# Side-chain substitutions in an antibody Fv modelled against a Weissella XRE family regulator

The starting design is an antibody Fv that sits across a largely helical face of its target, an XRE family transcriptional regulator from Weissella. All structures here are computed, so each effect on binding is a prediction and not a measurement.

Target sequence: MTELEIAAKKTKEKFDIARIKSGLGYKDVAAMLNVKPQQFSRALTGTQPRGIQIQKAAARIYNIEI

Starting design: VH: EVQLVQSGGGLVQPGRSLRLSCTASGFTSSYILMSWVRQAPGKGLEWVGFILDIRGRVTTEYAASVKGRFTISRDDSKSIAYLQMNSLKTEDTAVYYCTRFDGFILYWGQGTLVTVSS VL: DVVMTQSPLSLPVTPGEPASISCRSSQSLSEFLVSNNVDWYLQKPGQSPQLLIYLTDDRASGVPDRFSGSGSGTDFTLKISRVEAEDVGVYYCMQIPKIGVLTFGPGTKVDIK

Predicted starting complex, target first:
Amino acid sequence: MTELEIAAKKTKEKFDIARIKSGLGYKDVAAMLNVKPQQFSRALTGTQPRGIQIQKAAARIYNIEI
Amino acid sequence: EVQLVQSGGGLVQPGRSLRLSCTASGFTSSYILMSWVRQAPGKGLEWVGFILDIRGRVTTEYAASVKGRFTISRDDSKSIAYLQMNSLKTEDTAVYYCTRFDGFILYWGQGTLVTVSS
Amino acid sequence: DVVMTQSPLSLPVTPGEPASISCRSSQSLSEFLVSNNVDWYLQKPGQSPQLLIYLTDDRASGVPDRFSGSGSGTDFTLKISRVEAEDVGVYYCMQIPKIGVLTFGPGTKVDIK
């Protein structure tokens, strides 16, 4: 597993924990961002600029550090 | 093209009420998050409160300085938010901005001046 | 509540020179966690605030590339690589510690000296 793949898994785990702790589901956050659920799901492990923007916006909503 | 156009404002005496309006256009999301921010003359920016609608669940919150006196609401005919300001104090004198957050960017209205003076 | 500070509060500049503004956030109440992202605004004299940088380092549409943002944790920086006369005004950092709540720094007044 590459360093990028390890980092993406760690980031996804932080979001999974934040979802459980906050009770704010991925579909709710996707709706807040006006992003389709499938695009949001891919963004949580993505490395493309748009995916990174979505991760930062979602992290702000969940108030977590990624 | 997104726009927030404000109306209302003016000069009122302490203890009186005033209602500000904010009309939004060009937004495509069904998710609504609108906030009010004020700026007293020569001072910084201060959050006043928000209204949030998530799939029919409406939430409002207010800064401690205005809680119990100010109410944020929306008109169901869409795209208009209101700030009802009751029991106004001289400390409430400020330019009031409505804002709308799309999850990435906070959009600002043009501002409207409220002066509370004897 | 999250408290934000900025340094310096007043920044006299010479056109053509670089400028740097710092923003630091803290947590005053345990119910709010410190956001790891900051937005930067410029308010020119007599105008509404205009967005420069969002999500710490993303430049808003139409903003010149002489503006850049950086930072993480509680410490954030706005840099202007070469100040121009049109850059005069008050710069605010902002955080969203909780969705819907906006917390602003006190502002940094940038003036031509």
């Amino acid at each position: 597993m590459t360093e990028l793949e390890i980092a993406a898994k760690k980031t996804k785990e932080k979001f999974d924990i934040a979802r459980i702790k906050s009770g704010l589901g991925y579909k709710d956050v996707a709706a807040m961002l006006n992003v389709k659920p499938q695009q949001f799901s891919r963004a949580l492990t993505g490395t493309q600029p748009r995916g990174i923007q979505i991760q930062k916006a979602a992290a702000r909503i969940y108030n977590i550090e990624i | 093209e997104v726009q927030l156009v404000q109306s209302g404002g003016g000069l009122v005496q302490p203890g009186r009420s005033l209602r500000l309006s904010c009309t939004a256009s060009g937004f495509t999301s069904s998710y609504i998050l609108m906030s009010w921010v004020r700026q007293a003359p020569g001072k910084g920016l201060e959050w006043v409160g928000f209204i949030l609608d998530i799939r029919g669940r409406v939430t409002t919150e207010y800064a401690a300085s205005v809680k119990g006196r100010f109410t944020i609401s929306r008109d169901d005919s869409k795209s208009i938010a209101y700030l009802q300001m009751n029991s106004l104090k001289t400390e409430d004198t400020a330019v009031y901005y409505c804002t709308r957050f799309d999850g990435f960017i906070l959009y600002w209205g043009q501002g409207t001046l409220v002066t509370v003076s004897s | 509540d999250v408290v934000m500070t900025q340094s310096p509060l007043s920044l006299p500049v010479t056109p053509g020179e670089p400028a740097s503004i710092s923003c630091r956030s803290s947590q005053s109440l345990s119910e709010f966690l410190v956001s790891n992202n900051v937005d930067w605004y410029l308010q020119k004299p007599g105008q509404s605030p205009q967005l420069l940088i969002y999500l710490t380092d993303d430049r808003a549409s139409g903003v010149p590339d002489r503006f850049s943002g950086s930072g993480s944790g509680t410490d954030f920086t706005l840099k202007i690589s070469r100040v121009e006369a049109e850059d005069v005004g008050v710069y605010y950092c902002m955080q969203i510690p909780k969705i819907g709540v906006l917390t602003f720094g006190p502002g940094t007044k940038v003036d031509i000296k």

Binder residues are marked HC (heavy chain) or LC (light chain), and unmarked residues belong to the target. Numbering runs sequentially along each chain and follows no antibody scheme.

HC Tyr31 rests on Ala31 and Met32, HC Arg55 forms a salt bridge with Asp28, and HC Phe104 lies against Leu33, Gln53, Ile54 and Ala57. LC Asp39 pairs with Arg60, while LC Asp57 and LC Asp58 pair with Lys56. CDR-L1 and CDR-L3 reach the target loop that begins at Asn63. Each trial is compared with the parent sequence, the best design up to that point.

## Trial 1

Changing HC Phe101 to Pro in CDR-H3 is predicted to leave binding about the same. The phenylalanine only grazes Arg60, and proline makes no lasting contact. The pose shifts and loses interactions with Arg60 and Lys56, so the contacts do not explain the tolerance.

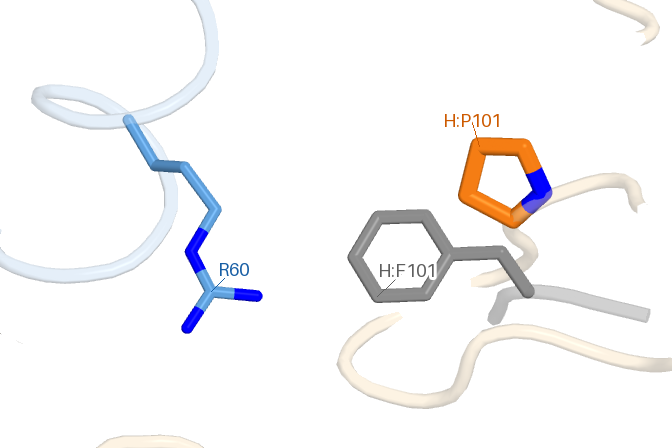
HC Phe101 to Pro beside Arg60, with the old side chain gray, the new one orange and the target blue. These views use one predicted model apiece and draw its polar contacts as dashes; only those that persist from model to model count as bonds in the text.

## Trial 2

LC Pro97 to Ala, in CDR-L3, has little effect on predicted binding. Its backbone hydrogen bond to Asn63 fades to a marginal contact, suggesting that this bond is dispensable.

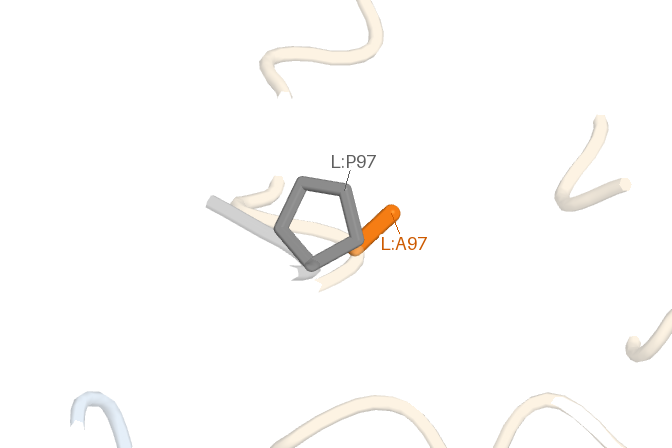
LC Pro97 to Ala, with no target residue near enough to draw.

## Trial 3

Together, HC Asp102 to Gly and LC Asp57 to Ala leave predicted binding essentially unchanged. HC Asp102 only brushes Met32 and Leu33, whereas the LC Asp57 salt bridge to Lys56 is lost, along with that of LC Asp58. New contacts with Asp28, Gly23 and Gln53 may compensate.

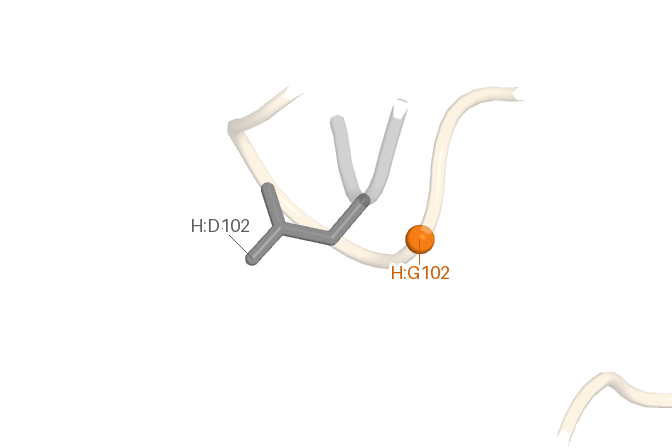
HC Asp102 to Gly, with no target residue within drawing range.

## Trial 4

Combining HC Arg55 to Asn with LC Asn36 to Asp is predicted to weaken binding greatly. In CDR-H2, the salt bridge to Asp28 disappears. In CDR-L1, the aspartate keeps neither the hydrogen bond to the Ile64 backbone nor the packing against Glu65, whose like charge may repel it. Either substitution could be responsible.

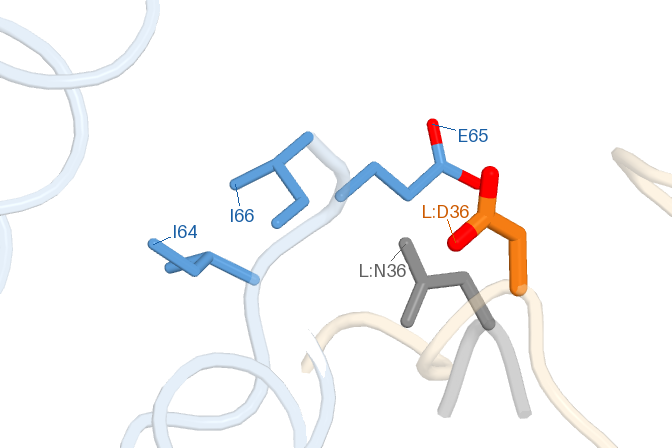
LC Asn36 to Asp beside Ile64, Glu65 and Ile66.

## Trial 5

LC Asn37 to Leu is predicted to strengthen binding. Where this CDR-L1 asparagine scarcely reaches Lys56 and Arg60, leucine packs against both. Lysine and arginine carry their charges on long hydrocarbon stems, which plausibly suit a nonpolar neighbour. Although LC Leu55 gives up its packing on Ala57 and Arg60, the variant becomes the parent sequence.

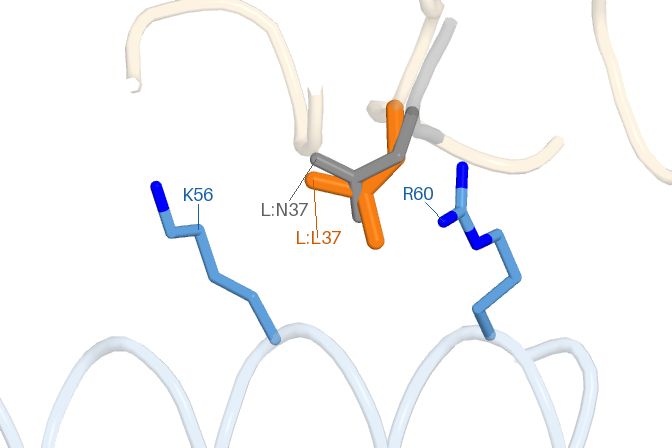
LC Asn37 to Leu beside Lys56 and Arg60.

## Trial 6

Predicted binding holds steady with HC Ser29 to Gln in CDR-H1. Serine hydrogen-bonds to the Ala31 backbone, while the longer glutamine bonds to the Met32 backbone and rests on Asn34. This looks like an even exchange, and serine stays.

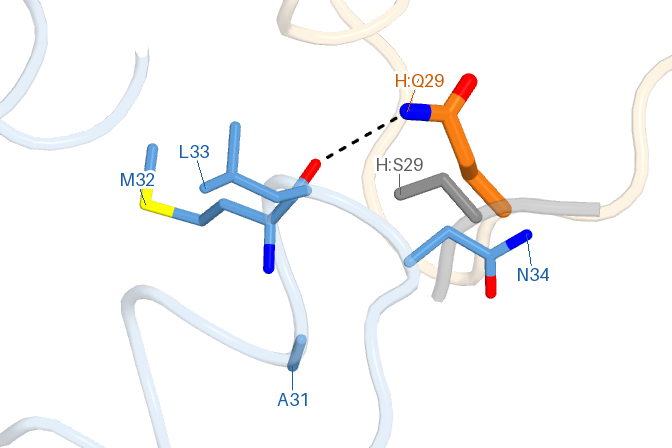
HC Ser29 to Gln near Ala31, Met32, Leu33 and Asn34.

## Trial 7

LC Leu33 to Ile makes no appreciable difference to predicted binding. In the parent sequence, this CDR-L1 leucine skims Asn63 and Ile64, and its isomer is similarly loose against Asn63 and Glu65.

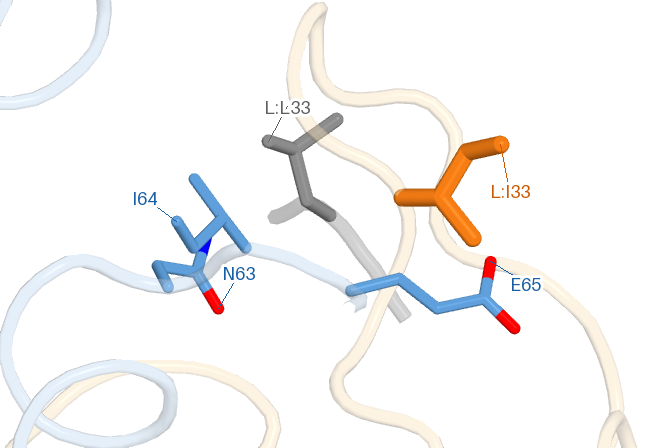
LC Leu33 to Ile near Asn63, Ile64 and Glu65.

## Trial 8

HC Tyr31 to His, paired with LC Tyr54 to Pro, is predicted to weaken binding sharply. Histidine still packs on Ala31 and Met32 but lacks the tyrosine's hydrogen bond to Asp28. Proline removes a framework hydrogen bond to Gln53 and may distort the adjoining CDR-L2, where LC Leu55 and LC Asp58 lose their bonds to Lys56. The two effects cannot be separated.

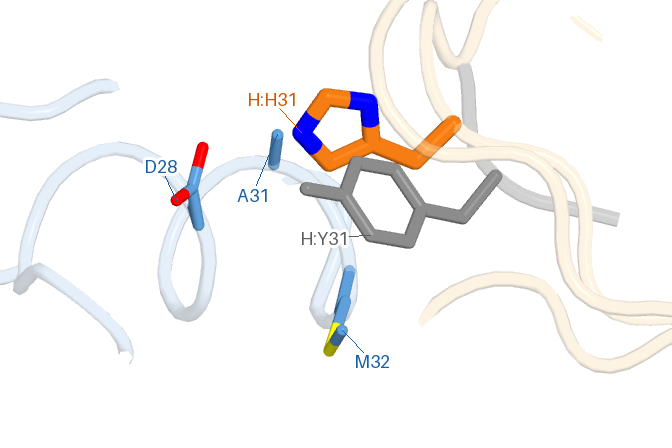
HC Tyr31 to His beside Asp28, Ala31 and Met32.

## Trial 9

With LC Leu33 to Tyr and LC Ile99 to Val, predicted binding stays level. Tyrosine packs more fully on Asn63, and the smaller valine in CDR-L3 preserves the contact with Ile61. Extra packing evidently does not guarantee a gain.

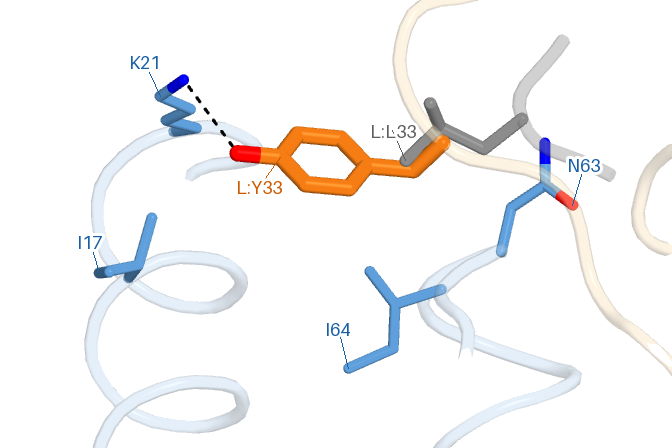
LC Leu33 to Tyr near Ile17, Lys21, Asn63 and Ile64.

## Trial 10

HC Phe101 to Gln and HC Phe104 to Ser are together predicted to weaken binding. HC Phe101, which packs on Arg60 in the current parent sequence, gives way to a residue with no stable contact. HC Phe104 spans Leu33, Arg50, Gln53, Ile54 and Ala57, a partly nonpolar patch that the small, polar serine hardly reaches. That loss is the likelier cause, though it is not isolated.

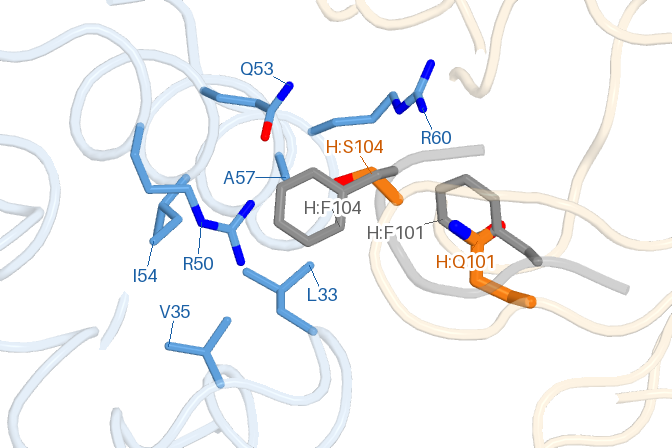
HC Phe104 to Ser and HC Phe101 to Gln, with Leu33, Val35, Arg50, Gln53, Ile54, Ala57 and Arg60.

## Trial 11

The pair HC Phe104 to Met and LC Leu37 to Pro is predicted to weaken binding severely. Methionine retains Gln53, Ala57 and the backbone hydrogen bond to Arg60, but leaves Leu33, Arg50 and Ile54 uncovered. Proline keeps Arg60 and releases Lys56. Packing thins on both chains, and both losses may contribute.

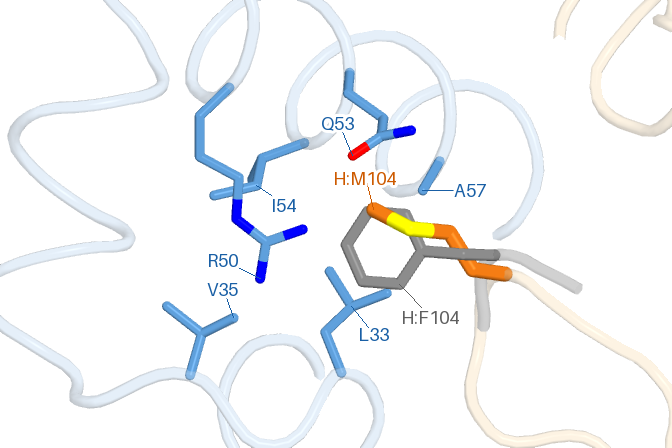
HC Phe104 to Met, with Leu33, Val35, Arg50, Gln53, Ile54 and Ala57.

## Trial 12

LC Asn36 to Arg is predicted to be roughly neutral. The asparagine now only lightly touches Glu65 and Ile66, whereas arginine packs on Glu65 and forms a salt bridge with it. The cost of ordering and desolvating a long, charged side chain may offset the attraction.

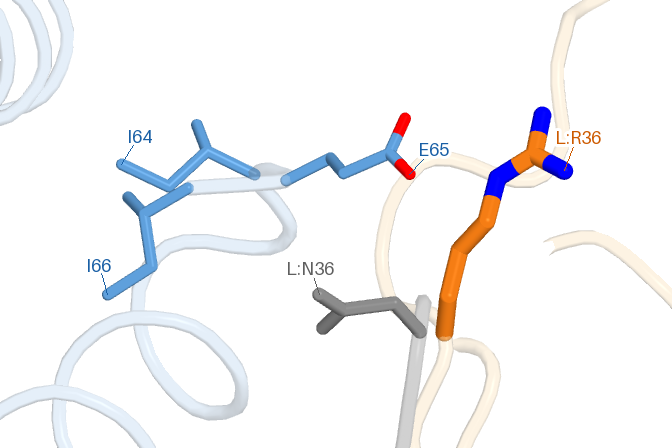
LC Asn36 to Arg beside Ile64, Glu65 and Ile66.

## Trial 13

Little changes in predicted binding with LC Phe32 to Met. A faint contact with Asn63 disappears, consistent with a peripheral role for this CDR-L1 position.

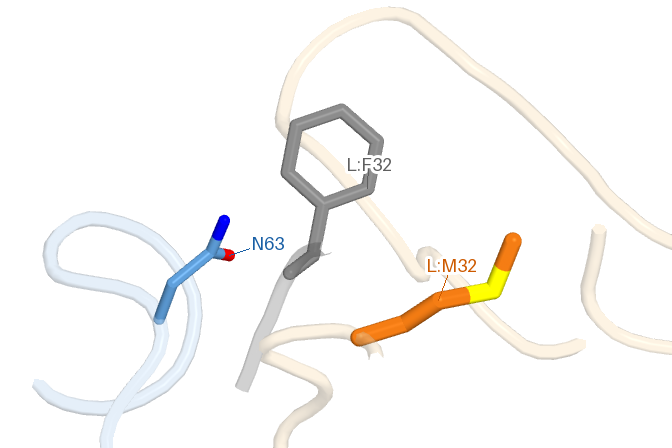
LC Phe32 to Met near Asn63.

## Trial 14

HC Phe101 to Leu, with the reversion LC Leu37 to Asn, is predicted to weaken binding substantially. Both positions stop packing on Arg60, asparagine merely brushes Lys56, and HC Phe104 loses its backbone hydrogen bond to Arg60. Because the reversion undoes the gain of Trial 5, it probably explains at least part of the decline.

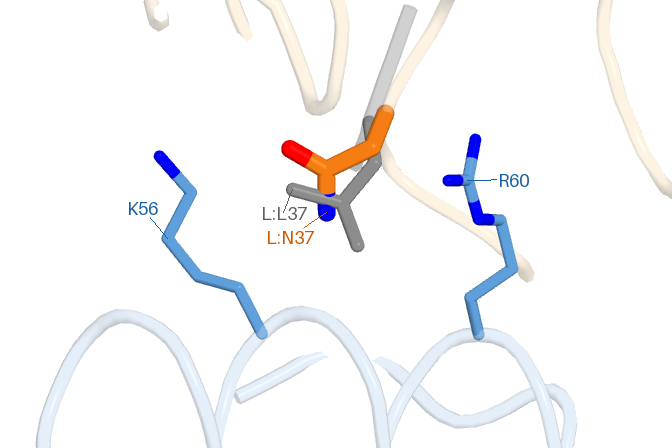
LC Leu37 to Asn beside Lys56 and Arg60.

## Trial 15

Introducing HC Tyr31 to Arg and HC Phe104 to Leu is predicted to weaken binding. Arginine loses the tyrosine's contacts with Asp28, Ala31 and Met32, despite a charge complementary to Asp28. Leucine packs only on Gln53, which suggests that hydrophobicity alone does not replace the broad ring. Neither substitution can be singled out.

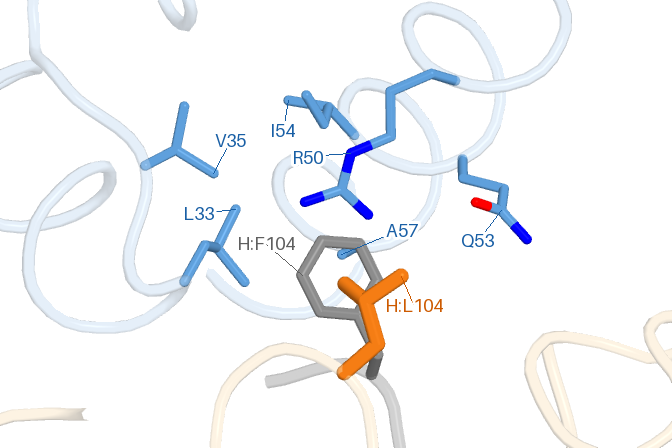
HC Phe104 to Leu, with Leu33, Val35, Arg50, Gln53, Ile54 and Ala57.

## Trial 16

HC Asp102 to Tyr and HC Phe104 to Arg are jointly predicted to weaken binding. The tyrosine packs on Asn34 and hydrogen-bonds to it, but CDR-H1 loses its bonds to Asn34, Ala31 and Asp28. Arginine holds only Gln53 and Ala57, and its charge probably suits this patch poorly, given the nearby Arg50 and Arg60.

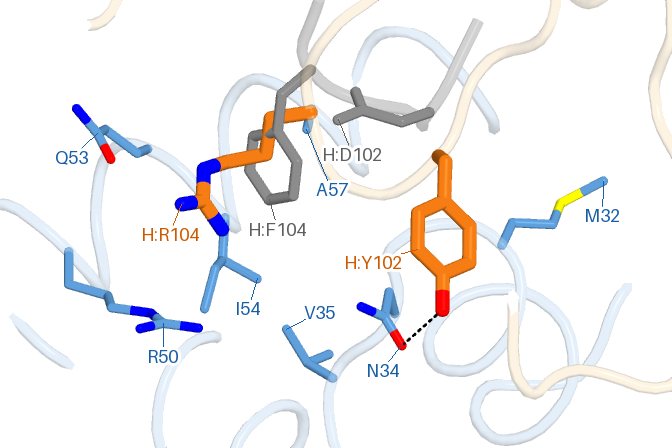
HC Phe104 to Arg and HC Asp102 to Tyr, with Met32, Asn34, Val35, Arg50, Gln53, Ile54 and Ala57.

## Trial 17

LC Leu33 to Lys, combined with LC Ile96 to Met, is predicted to strengthen binding. The lysine's backbone hydrogen-bonds to Asn63, where leucine makes only glancing contact, and methionine in CDR-L3 maintains the packing on Arg60. LC Asn36 gains a hydrogen bond to Glu65, while HC Ser29 loses its bond to Ala31. CDR-L1 may be better seated, but neither substitution can be credited alone. Both enter the parent sequence.

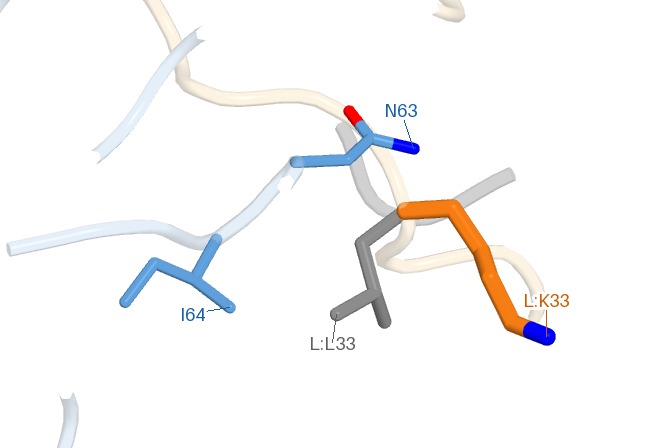
LC Leu33 to Lys near Asn63 and Ile64.

## What the target asks of a binder

The best design overall carries LC Leu33 to Lys, LC Asn37 to Leu and LC Ile96 to Met, and is predicted to bind far more strongly than the starting design, with a confidently modelled interface.

Final design: VH: EVQLVQSGGGLVQPGRSLRLSCTASGFTSSYILMSWVRQAPGKGLEWVGFILDIRGRVTTEYAASVKGRFTISRDDSKSIAYLQMNSLKTEDTAVYYCTRFDGFILYWGQGTLVTVSS VL: DVVMTQSPLSLPVTPGEPASISCRSSQSLSEFKVSNLVDWYLQKPGQSPQLLIYLTDDRASGVPDRFSGSGSGTDFTLKISRVEAEDVGVYYCMQMPKIGVLTFGPGTKVDIK

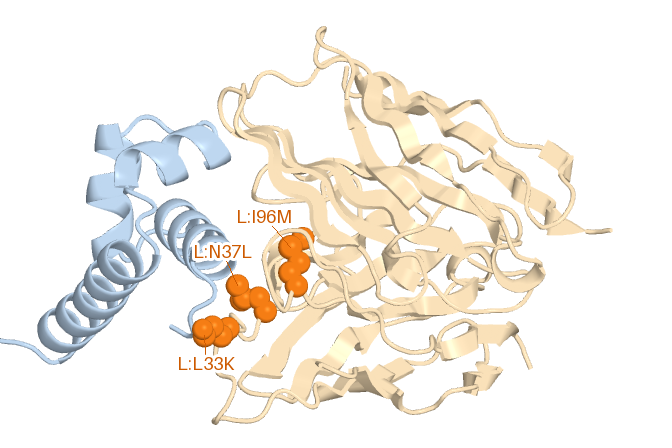
The final complex, with the target pale blue, the binder pale orange and the substituted side chains as orange spheres.

The predictions favor nonpolar packing against Lys56 and Arg60, supplied by LC Leu37 and accompanied by LC Met96, with acidic residues such as LC Asp39 nearby to meet the charges. They also favor phenylalanine at HC position 104, over Leu33, Gln53, Ile54 and Ala57. Every variant replacing it fares worse, although each carries a second substitution. With the same caveat, they favor keeping HC Tyr31 and HC Arg55 facing Asp28, and LC Tyr54 facing Gln53.

Along the loop from Asn63 to Glu65, the favored design uses hydrogen bonds from LC Asn36 and the backbone of LC Lys33, while added bulk or a new salt bridge brings no clear predicted gain. The choices to avoid are an acid facing Glu65, proline at LC position 37 or 54, and smaller or charged replacements for HC Phe104.